The target is ferredoxin: MATADRWHIEVDRDLCIGSGMCTAGAPEAFRLDAARQSRPVETERAPSEEVRSAAEGCPVEAITVTLADTGEAVFPPEE

The starting antibody Fv, with its heavy (HC) and light (LC) chains each numbered sequentially: VH: DVKLQESGGGSVKLGGSLKLSCVVSGFISVPLIMSWVRQTPEKRLELVAVISMLGRVTYYPDNVKGRFTISRDNAENTLYLQMSSLKSEDTALYYCARKKSVTEYSFYWGQGTSVTVSS VL: DIQLTQSPASLAVSLGQRATISCRASQSVFAYGDIRLHWYQHKPGQPPKLLIKYNTELASGVPARFSGSGSGTDFTLNIHPVEEEDTATYYCQHHLGLEWTFGGGTKLEIK

Here is the predicted structure of the unmutated complex.
């Protein structure tokens, strides 16, 4: 059975500069590593409104979310 | 295949204006960071402008700040550069660039569009 | 803003020899766990091509005769052995957040 509706989460290594602001609202989904870069706890996971809100609120726009099985955009949404 | 096609270059007089466009084709996923980079006649590469994936954050070096505006239309997969108050030092080949992926430092590049500013 | 100063401005190297290109940053380019210094090759009529990312990592499809090294503020691109196809201008580049800076370029010719 395919993993329908699972999210693939990525954080841009070059844009995320250790502020922690992108991930403060979703502490179960993100962590700061030893170099103070934000990382998803899991790169593939169930959909979460906290993850979407963190991506929408990231001041440097460093978080993307896609459907894991198709690659279609969840955030930023396609227009 | 992702392809970038710049357009809108040409000759313009000092103090004039010009708008460049860059169309991204083959794109079927999230928008990513994009930029304009120029090569001067002296063969220098210079950043002109950078724009974030949603267009909310932009960056300009001092020598173009206030004169150039980068913008994007994600529905049309198009990047723009509005240039105003053009100076002779703005004569260059203007490249459009788009990051290939979120986690990988590398870019797709176009072939460039030429801008000549003359008196 | 970080400034990148390359030297020499141009050099000519015999086939099979070593080309050495220097880049000096006005301040450290180490940030958030990475040396954020990259190298590009630019040939006439082609867009810039990434050679080395994060100082030492070869970009996809780039031959191992290209290598990057250095630390602090002093960085070097080495090409060994130099081949005819390496005639180009080479740039170091810094990228953190939305800020990009290019070095002034070094023109390599094969004599």
């Amino acid at each position: 059975m395919a993993t329908a509706d699972r999210w693939h989460i990525e954080v841009d290594r070059d844009l995320c500069i250790g502020s922690g602001m992108c991930t403060a609202g979703a502490p179960e989904a993100f962590r700061l590593d030893a170099a103070r870069q934000s990382r998803p706890v899991e790169t593939e996971r169930a959909p979460s409104e906290e993850v979407r809100s963190a991506a929408e609120g990231c001041p440097v726009e460093a978080i993307t979310v896609t459907l894991a099985d198709t690659g279609e955009a969840v955030f930023p949404p396609e227009e | 295949d992702v392809k970038l096609q710049e357009s809108g270059g040409g000759s313009v007089k000092l103090g004039g204006s010009l708008k460049l466009s860059c169309v991204v084709s083959g794109f079927i996923s999230v928008p990513l960071i994009m930029s304009w980079v120029r090569q001067t006649p002296e063969k220098r590469l210079e950043l002109v402008a950078v724009i974030s994936m949603l267009g909310r954050v932009t960056y300009y070096p001092d020598n173009v700040k206030g004169r150039f505006t980068i913008s994007r239309d994600n529905a049309e997969n198009t990047l723009y550069l509005q240039m105003s108050s053009l100076k002779s030092e703005d004569t260059a080949l203007y490249y459009c660039a788009r990051k290939k992926s979120v986690t990988e430092y590398s870019f797709y590049w176009g072939q460039g569009t030429s801008v000549t500013v003359s008196s | 803003d970080i400034q990148l100063t390359q030297s020499p401005a141009s050099l000519a190297v015999s086939l099979g020899q070593r080309a050495t290109i220097s880049c000096r940053a006005s301040q450290s380019v180490f940030a958030y766990g990475d040396i954020r210094l990259h190298w590009y090759q630019h040939k006439p009529g082609q867009p810039p091509k990434l050679l080395i990312k994060y100082n030492t990592e070869l970009a996809s499809g780039v031959p191992a005769r290209f290598s990057g090294s250095g630390s602090g503020t002093d960085f070097t691109l080495n090409i060994h052995p130099v081949e005819e196809e390496d005639t180009a201008t080479y740039y170091c580049q810094h990228h953190l957040g939305l800020e990009w800076t290019f070095g002034g370029g070094t023109k390599l010719e094969i004599k």

All structures and effects of sequence changes are computed predictions, not measurements.

The first variant has histidine in place of HC Leu54 and leucine in place of HC Lys99. Its predicted hold on the target is far looser, and no reliable pose emerges. Leu54 ordinarily lies against target Glu61, Phe75 and Pro76, while Lys99 forms salt bridges with target Asp12 and Asp14. Lost hydrophobic packing or lost charge pairing could each be responsible.

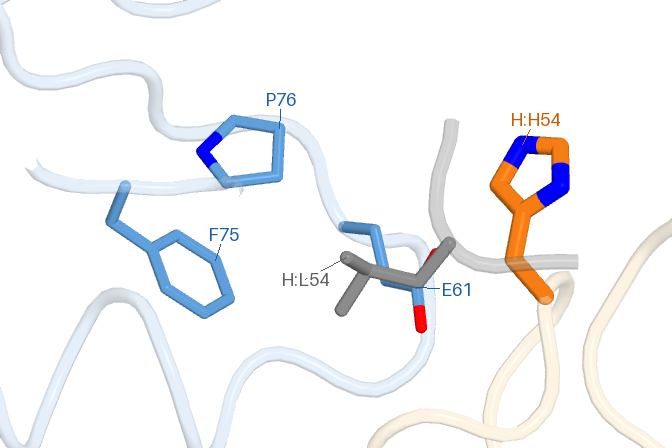
Histidine (orange) in place of HC Leu54 (gray), with target Glu61, Phe75 and Pro76 (blue). In every panel, a dashed line is a polar contact in that particular model; the discussion ignores those that don't recur across predictions.

Should the binder carry histidine in place of HC Arg56 and glycine in place of LC Tyr32, its affinity is expected to rise, and this variant becomes the incumbent. His56 trades a salt bridge to target Glu61 for a hydrogen bond. Gly32 gives up the ring's packing but keeps a backbone hydrogen bond to target Gln37, and LC Arg36 now rests against target Ile17. Contacts are mostly lost, so they do not readily explain the gain.

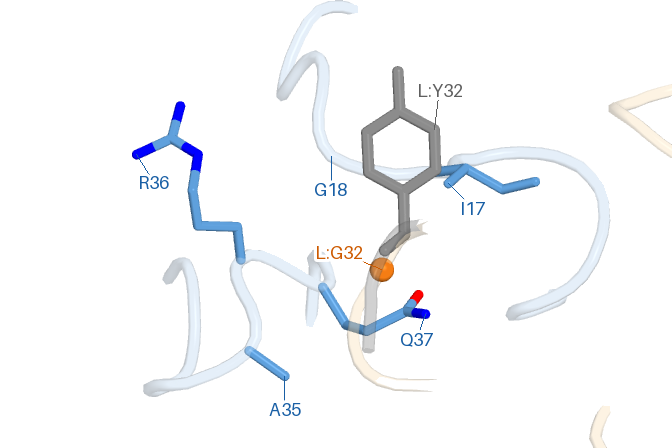
Glycine in place of LC Tyr32, with target Ile17, Gly18, Arg36 and Gln37.

Asparagine in place of HC Met53, with tyrosine in place of HC Lys99, is predicted to leave the binder far less able to bind. The complex cannot be modelled with confidence. The changes remove both a flexible, nonpolar contact with target Glu61, Thr64 and Pro76 and the positive charge facing the target's aspartates.

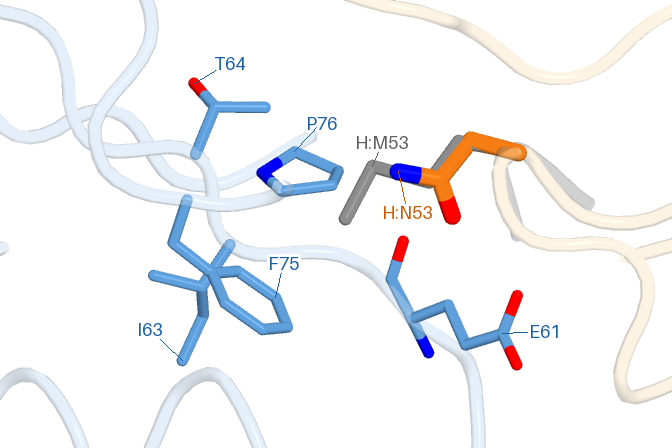
Asparagine in place of HC Met53, overlaid on the earlier pose, with target Glu61, Thr64 and Pro76.

Relative to the incumbent, isoleucine in place of HC Thr103 and tyrosine in place of LC Gly97 leave the modelled association about the same and are not kept. Ile103 meets target Glu10 as threonine does. Tyr97 adds packing with target Leu15 and Val60 and a backbone hydrogen bond to Asp14, perhaps offset by the contacts that HC Ile33 and LC His95 lose.

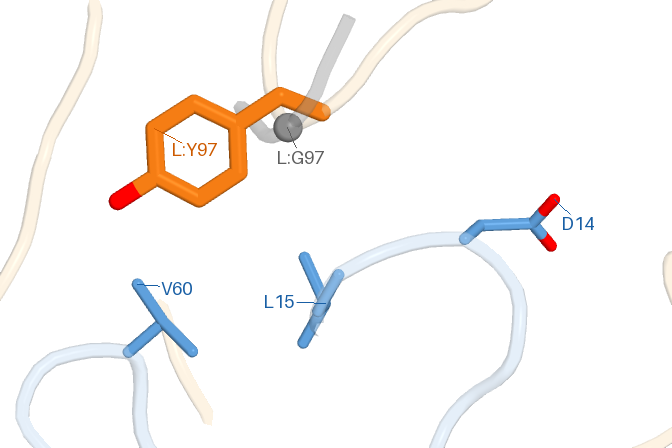
Tyrosine in place of LC Gly97, with target Asp14, Leu15 and Val60.

With histidine in place of LC Asp34 and tryptophan in place of LC Tyr54, predicted affinity sinks below the incumbent's. The aspartate's salt bridge to target Arg13 disappears, as do the tyrosine's packing against Arg13 and its hydrogen bond to target Asp14. Both replacements merely graze this charged loop, which suggests that it needs matched polar partners more than aromatic bulk.

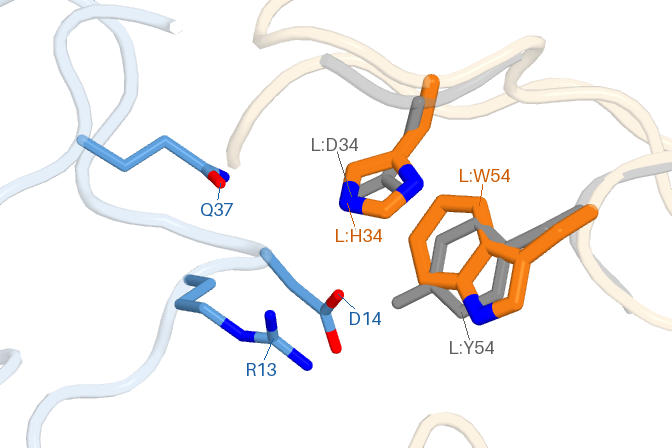
Histidine and tryptophan in place of LC Asp34 and Tyr54, with target Arg13, Asp14 and Gln37.

The next variant has lysine in place of HC Pro31 and arginine in place of LC Gly97. Its computed hold is neither clearly tighter nor looser, so the incumbent stays. Arg97 hydrogen-bonds to the target backbone at Asp14 and Ile17, but HC positions 30 and 31 lose their packing with target Pro76. The effects may cancel.

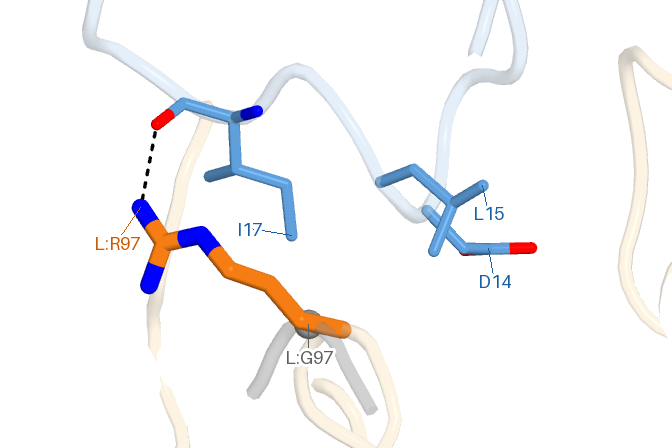
Arginine in place of LC Gly97, with target Asp14, Leu15 and Ile17.

Should the binder carry aspartate in place of HC Ser29 and glutamine in place of HC Tyr105, its affinity is expected to fall sharply. Before and after, position 29 only brushes the target's Gly71 loop and position 105 only brushes target Asp14, so contacts explain little. Added negative charge near an acidic target is one possible cause.

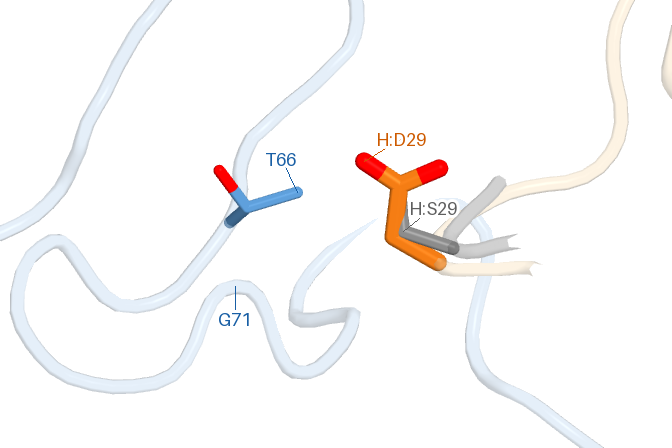
Aspartate in place of HC Ser29, with target Thr66 and Gly71.

Relative to the incumbent, histidine in place of LC Leu96 strengthens the predicted association and is carried forward. Leucine scarcely reaches target Ile17 in the incumbent, whereas histidine sits against it. The flat ring plausibly fits this spot better, even though HC Ile33 loses its packing with target Leu15.

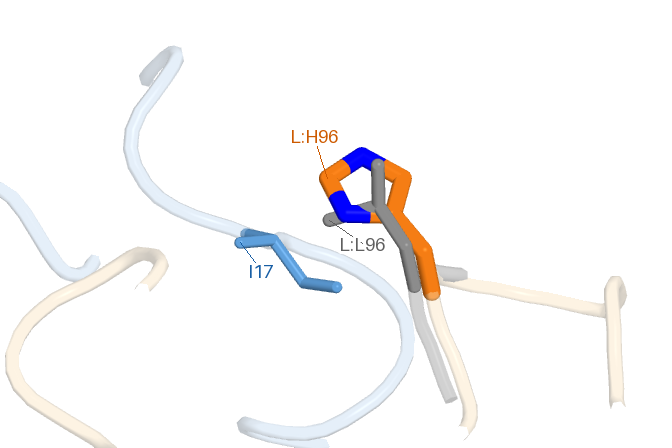
Histidine in place of LC Leu96, with target Ile17.

Isoleucine in place of both HC Val30 and LC Arg36 is predicted to leave the binder less able to bind. Ile30 keeps target Thr64 and Ala73 but loses Pro76. Ile36 makes no lasting contact, whereas arginine pairs with target Asp14, hydrogen-bonds to the Arg13 backbone and lies against Ile17. Losing arginine's reach and charge is the likelier cause, though it is not isolated.

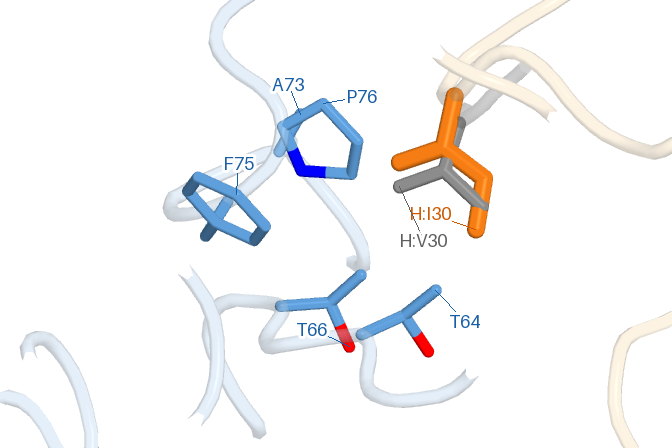
Isoleucine in place of HC Val30, with target Thr64, Ala73 and Pro76.

With histidine in place of both HC Ser52 and HC Leu54, computed affinity sinks far below the incumbent's, and the binder has no dependable placement. Both original CDR-H2 residues hydrogen-bond to target Glu61, the leucine through its backbone. The rings may crowd this close arrangement around the glutamate.

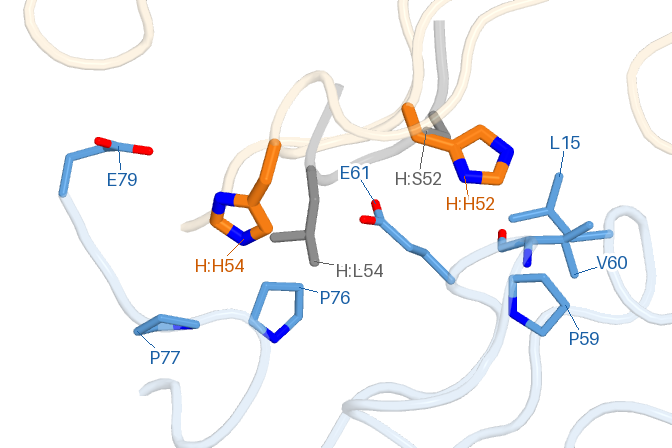
Histidines in place of HC Ser52 and Leu54, with target Val60, Glu61 and Pro76.

Another variant has arginine in place of HC Met53 and serine in place of LC His96. Its predicted hold is far looser, with no trustworthy pose to inspect. Arginine may fit poorly where methionine nestles between target Glu61, Thr64 and Pro76, and serine is probably too short to replace the ring against target Ile17.

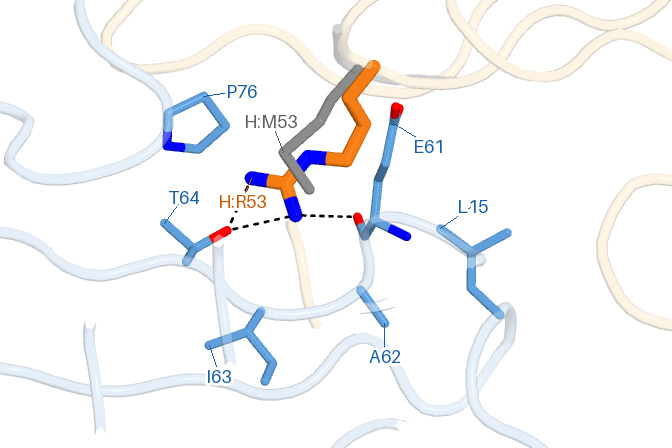
Arginine in place of HC Met53, with target Glu61, Thr64 and Pro76.

Should the binder carry proline in place of HC Val102 and tyrosine in place of LC Phe30, its affinity is expected to hold roughly steady, and neither is adopted. Pro102 keeps target Glu10 and Asp12, loses Val11 and Thr64, and gains a backbone hydrogen bond to Arg13. A new salt bridge from LC Glu57 to Arg13 may help balance the losses. Neither ring at LC position 30 engages the target consistently.

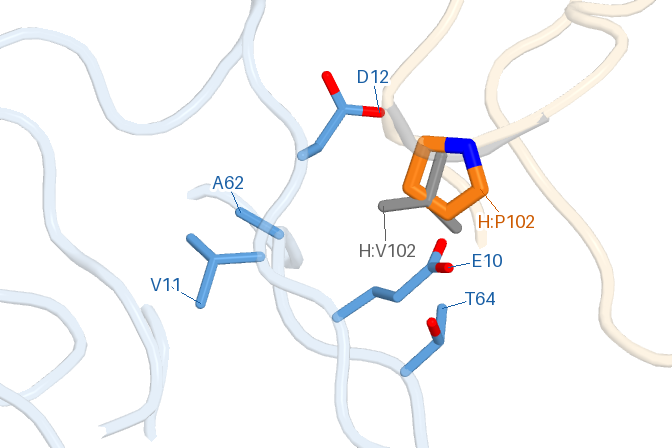
Proline in place of HC Val102, with target Glu10, Val11, Asp12 and Thr64.

Aspartate in place of HC Ser29, with asparagine in place of LC Arg36, is predicted to leave the binder less able to bind. Asp29 stays at the fringe, while Asn36 retains none of arginine's contacts with target Arg13, Asp14 and Ile17. This again points to the arginine, although the aspartate may contribute.

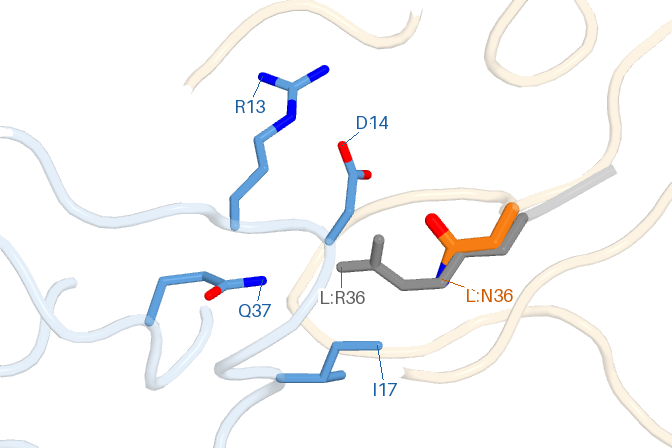
Asparagine in place of LC Arg36, with target Arg13, Asp14 and Ile17.

Relative to the incumbent, asparagine in place of HC Leu54 and tyrosine in place of HC Val102 greatly weaken the modelled association and leave the pose uncertain. Asparagine lacks the nonpolar surface that leucine offers target Pro76. Tyrosine may also be too large for valine's niche among target Glu10, Val11, Asp12 and Thr64.

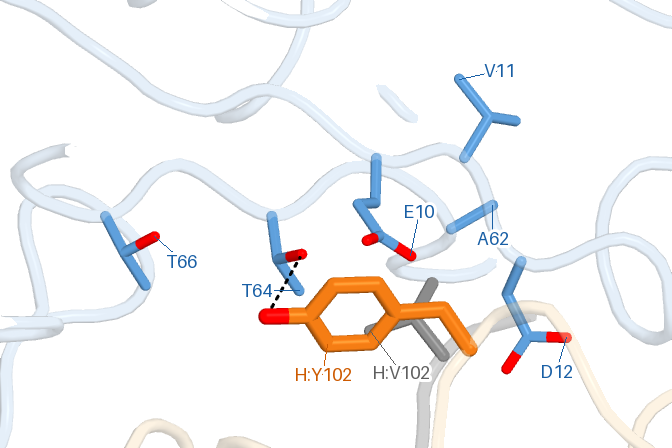
Tyrosine in place of HC Val102, with target Glu10, Val11, Asp12 and Thr64.

With tyrosine in place of HC Lys99 as the sole change, predicted affinity sinks far below the incumbent's. A hydrogen bond to target Asp14 replaces the salt bridges to Asp12 and Asp14, and LC His96 loses its packing with target Ile17. A neutral donor appears to be a poor substitute for a cation beside these carboxylates.

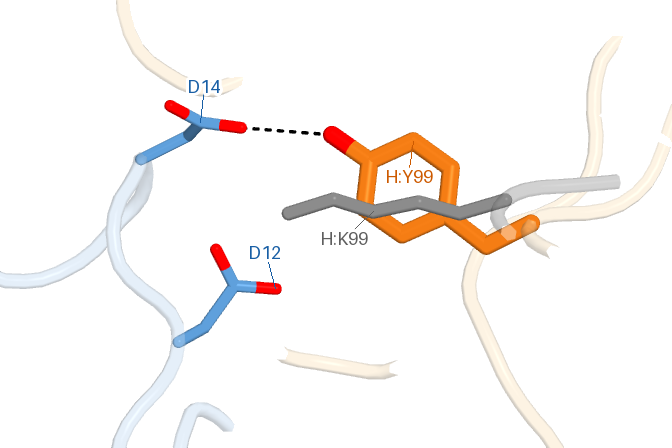
Tyrosine in place of HC Lys99, with target Asp12 and Asp14.

The next variant has arginine in place of LC Gly32 and aspartate in place of LC Gly33. Its computed hold is looser. Neither new residue settles on the target, and the backbone hydrogen bonds from Gly32 to target Gln37 and from LC Gly97 to target Asp14 vanish. The glycines may permit a CDR-L1 shape that these side chains disfavor.

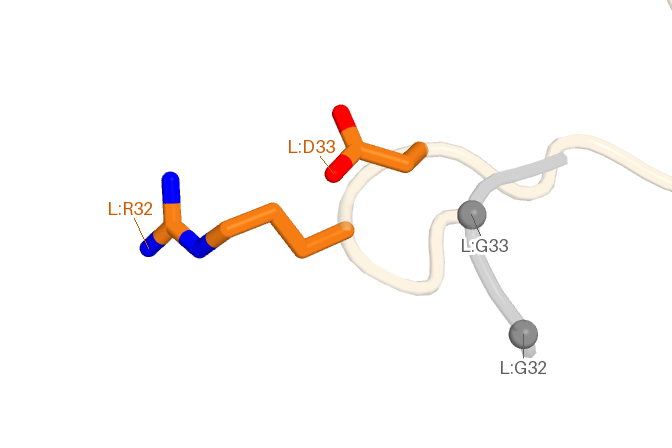
Arginine and aspartate in place of LC Gly32 and Gly33, with the old binder overlaid on the new pose and no target residue near enough to draw.

Should the binder carry histidine in place of HC Ser29 and serine in place of LC Gly97, its affinity is expected to rise, and this variant becomes the incumbent. Where Ser29 only skims the surface, His29 lies against target Gly71 and Glu72 and hydrogen-bonds to the Gly71 backbone. Ser97 keeps the backbone bond to target Asp14 and adds packing and a hydrogen bond at Leu15. Either change could supply the gain, which comes despite LC Gly32 losing its bond to target Gln37.

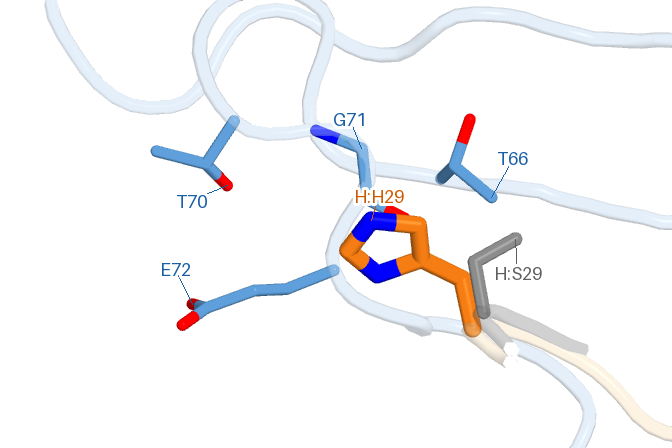
Histidine in place of HC Ser29, with target Thr70, Gly71 and Glu72.

Tyrosine in place of HC Thr103 is predicted to leave the binder less able to bind. Both residues contact target Glu10, but with tyrosine the neighboring HC Val102 loses its packing against target Val11 and Thr64. Since the earlier variant with isoleucine here is tolerated, the likely problem is the ring's bulk shifting CDR-H3.

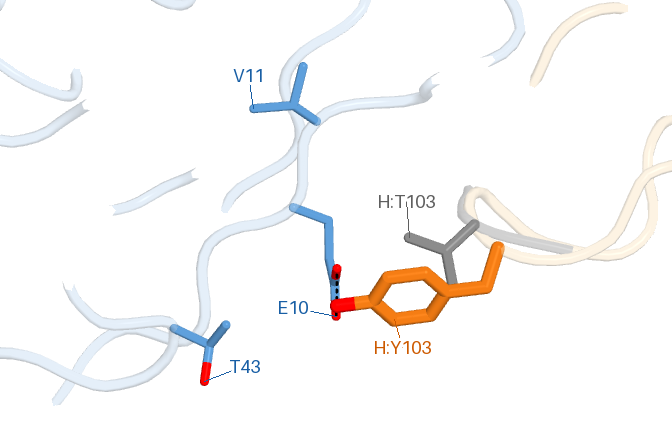
Tyrosine in place of HC Thr103, with target Glu10, Val11 and Thr43.

The best design carries HC His29 and His56 with LC Gly32, His96 and Ser97. It has a confidently modelled interface and is predicted to bind far better than the starting antibody.

Its sequence: VH: DVKLQESGGGSVKLGGSLKLSCVVSGFIHVPLIMSWVRQTPEKRLELVAVISMLGHVTYYPDNVKGRFTISRDNAENTLYLQMSSLKSEDTALYYCARKKSVTEYSFYWGQGTSVTVSS VL: DIQLTQSPASLAVSLGQRATISCRASQSVFAGGDIRLHWYQHKPGQPPKLLIKYNTELASGVPARFSGSGSGTDFTLNIHPVEEEDTATYYCQHHHSLEWTFGGGTKLEIK

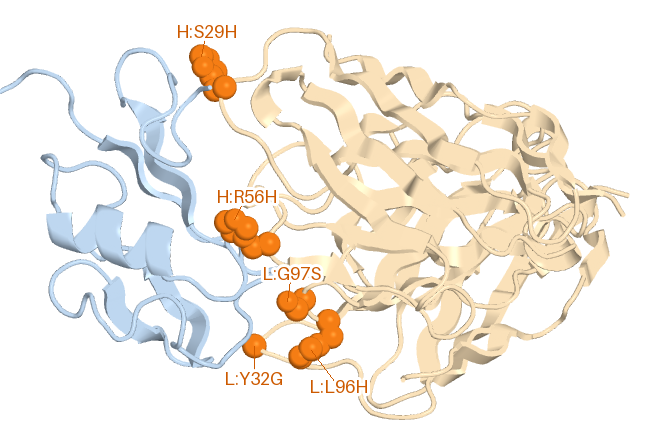
The final complex, with the target pale blue, the binder pale orange and the side chains that differ from the start as orange spheres.

The predictions favor a binder that complements the charges of target Asp12, Arg13 and Asp14. This means long, positive side chains at HC 99, the clearest case, and LC 36, supported by LC Asp34 and Tyr54. Around target Glu61, Phe75 and Pro76, they favor a small hydrogen-bonding residue at HC 52 and nonpolar ones at HC 53 and 54, although that evidence comes from paired changes. Near target Glu10, compact residues suit HC 102 and 103.

At the edges, the predictions favor histidine at LC 96 against target Ile17, along with the pairings of HC His29 with LC Ser97 and HC His56 with LC Gly32. They disfavor removing either key cation, putting large rings at HC 102 or 103, making HC 53 or 54 polar, replacing both LC glycines 32 and 33 with charged residues and, less certainly, placing aspartate at HC 29.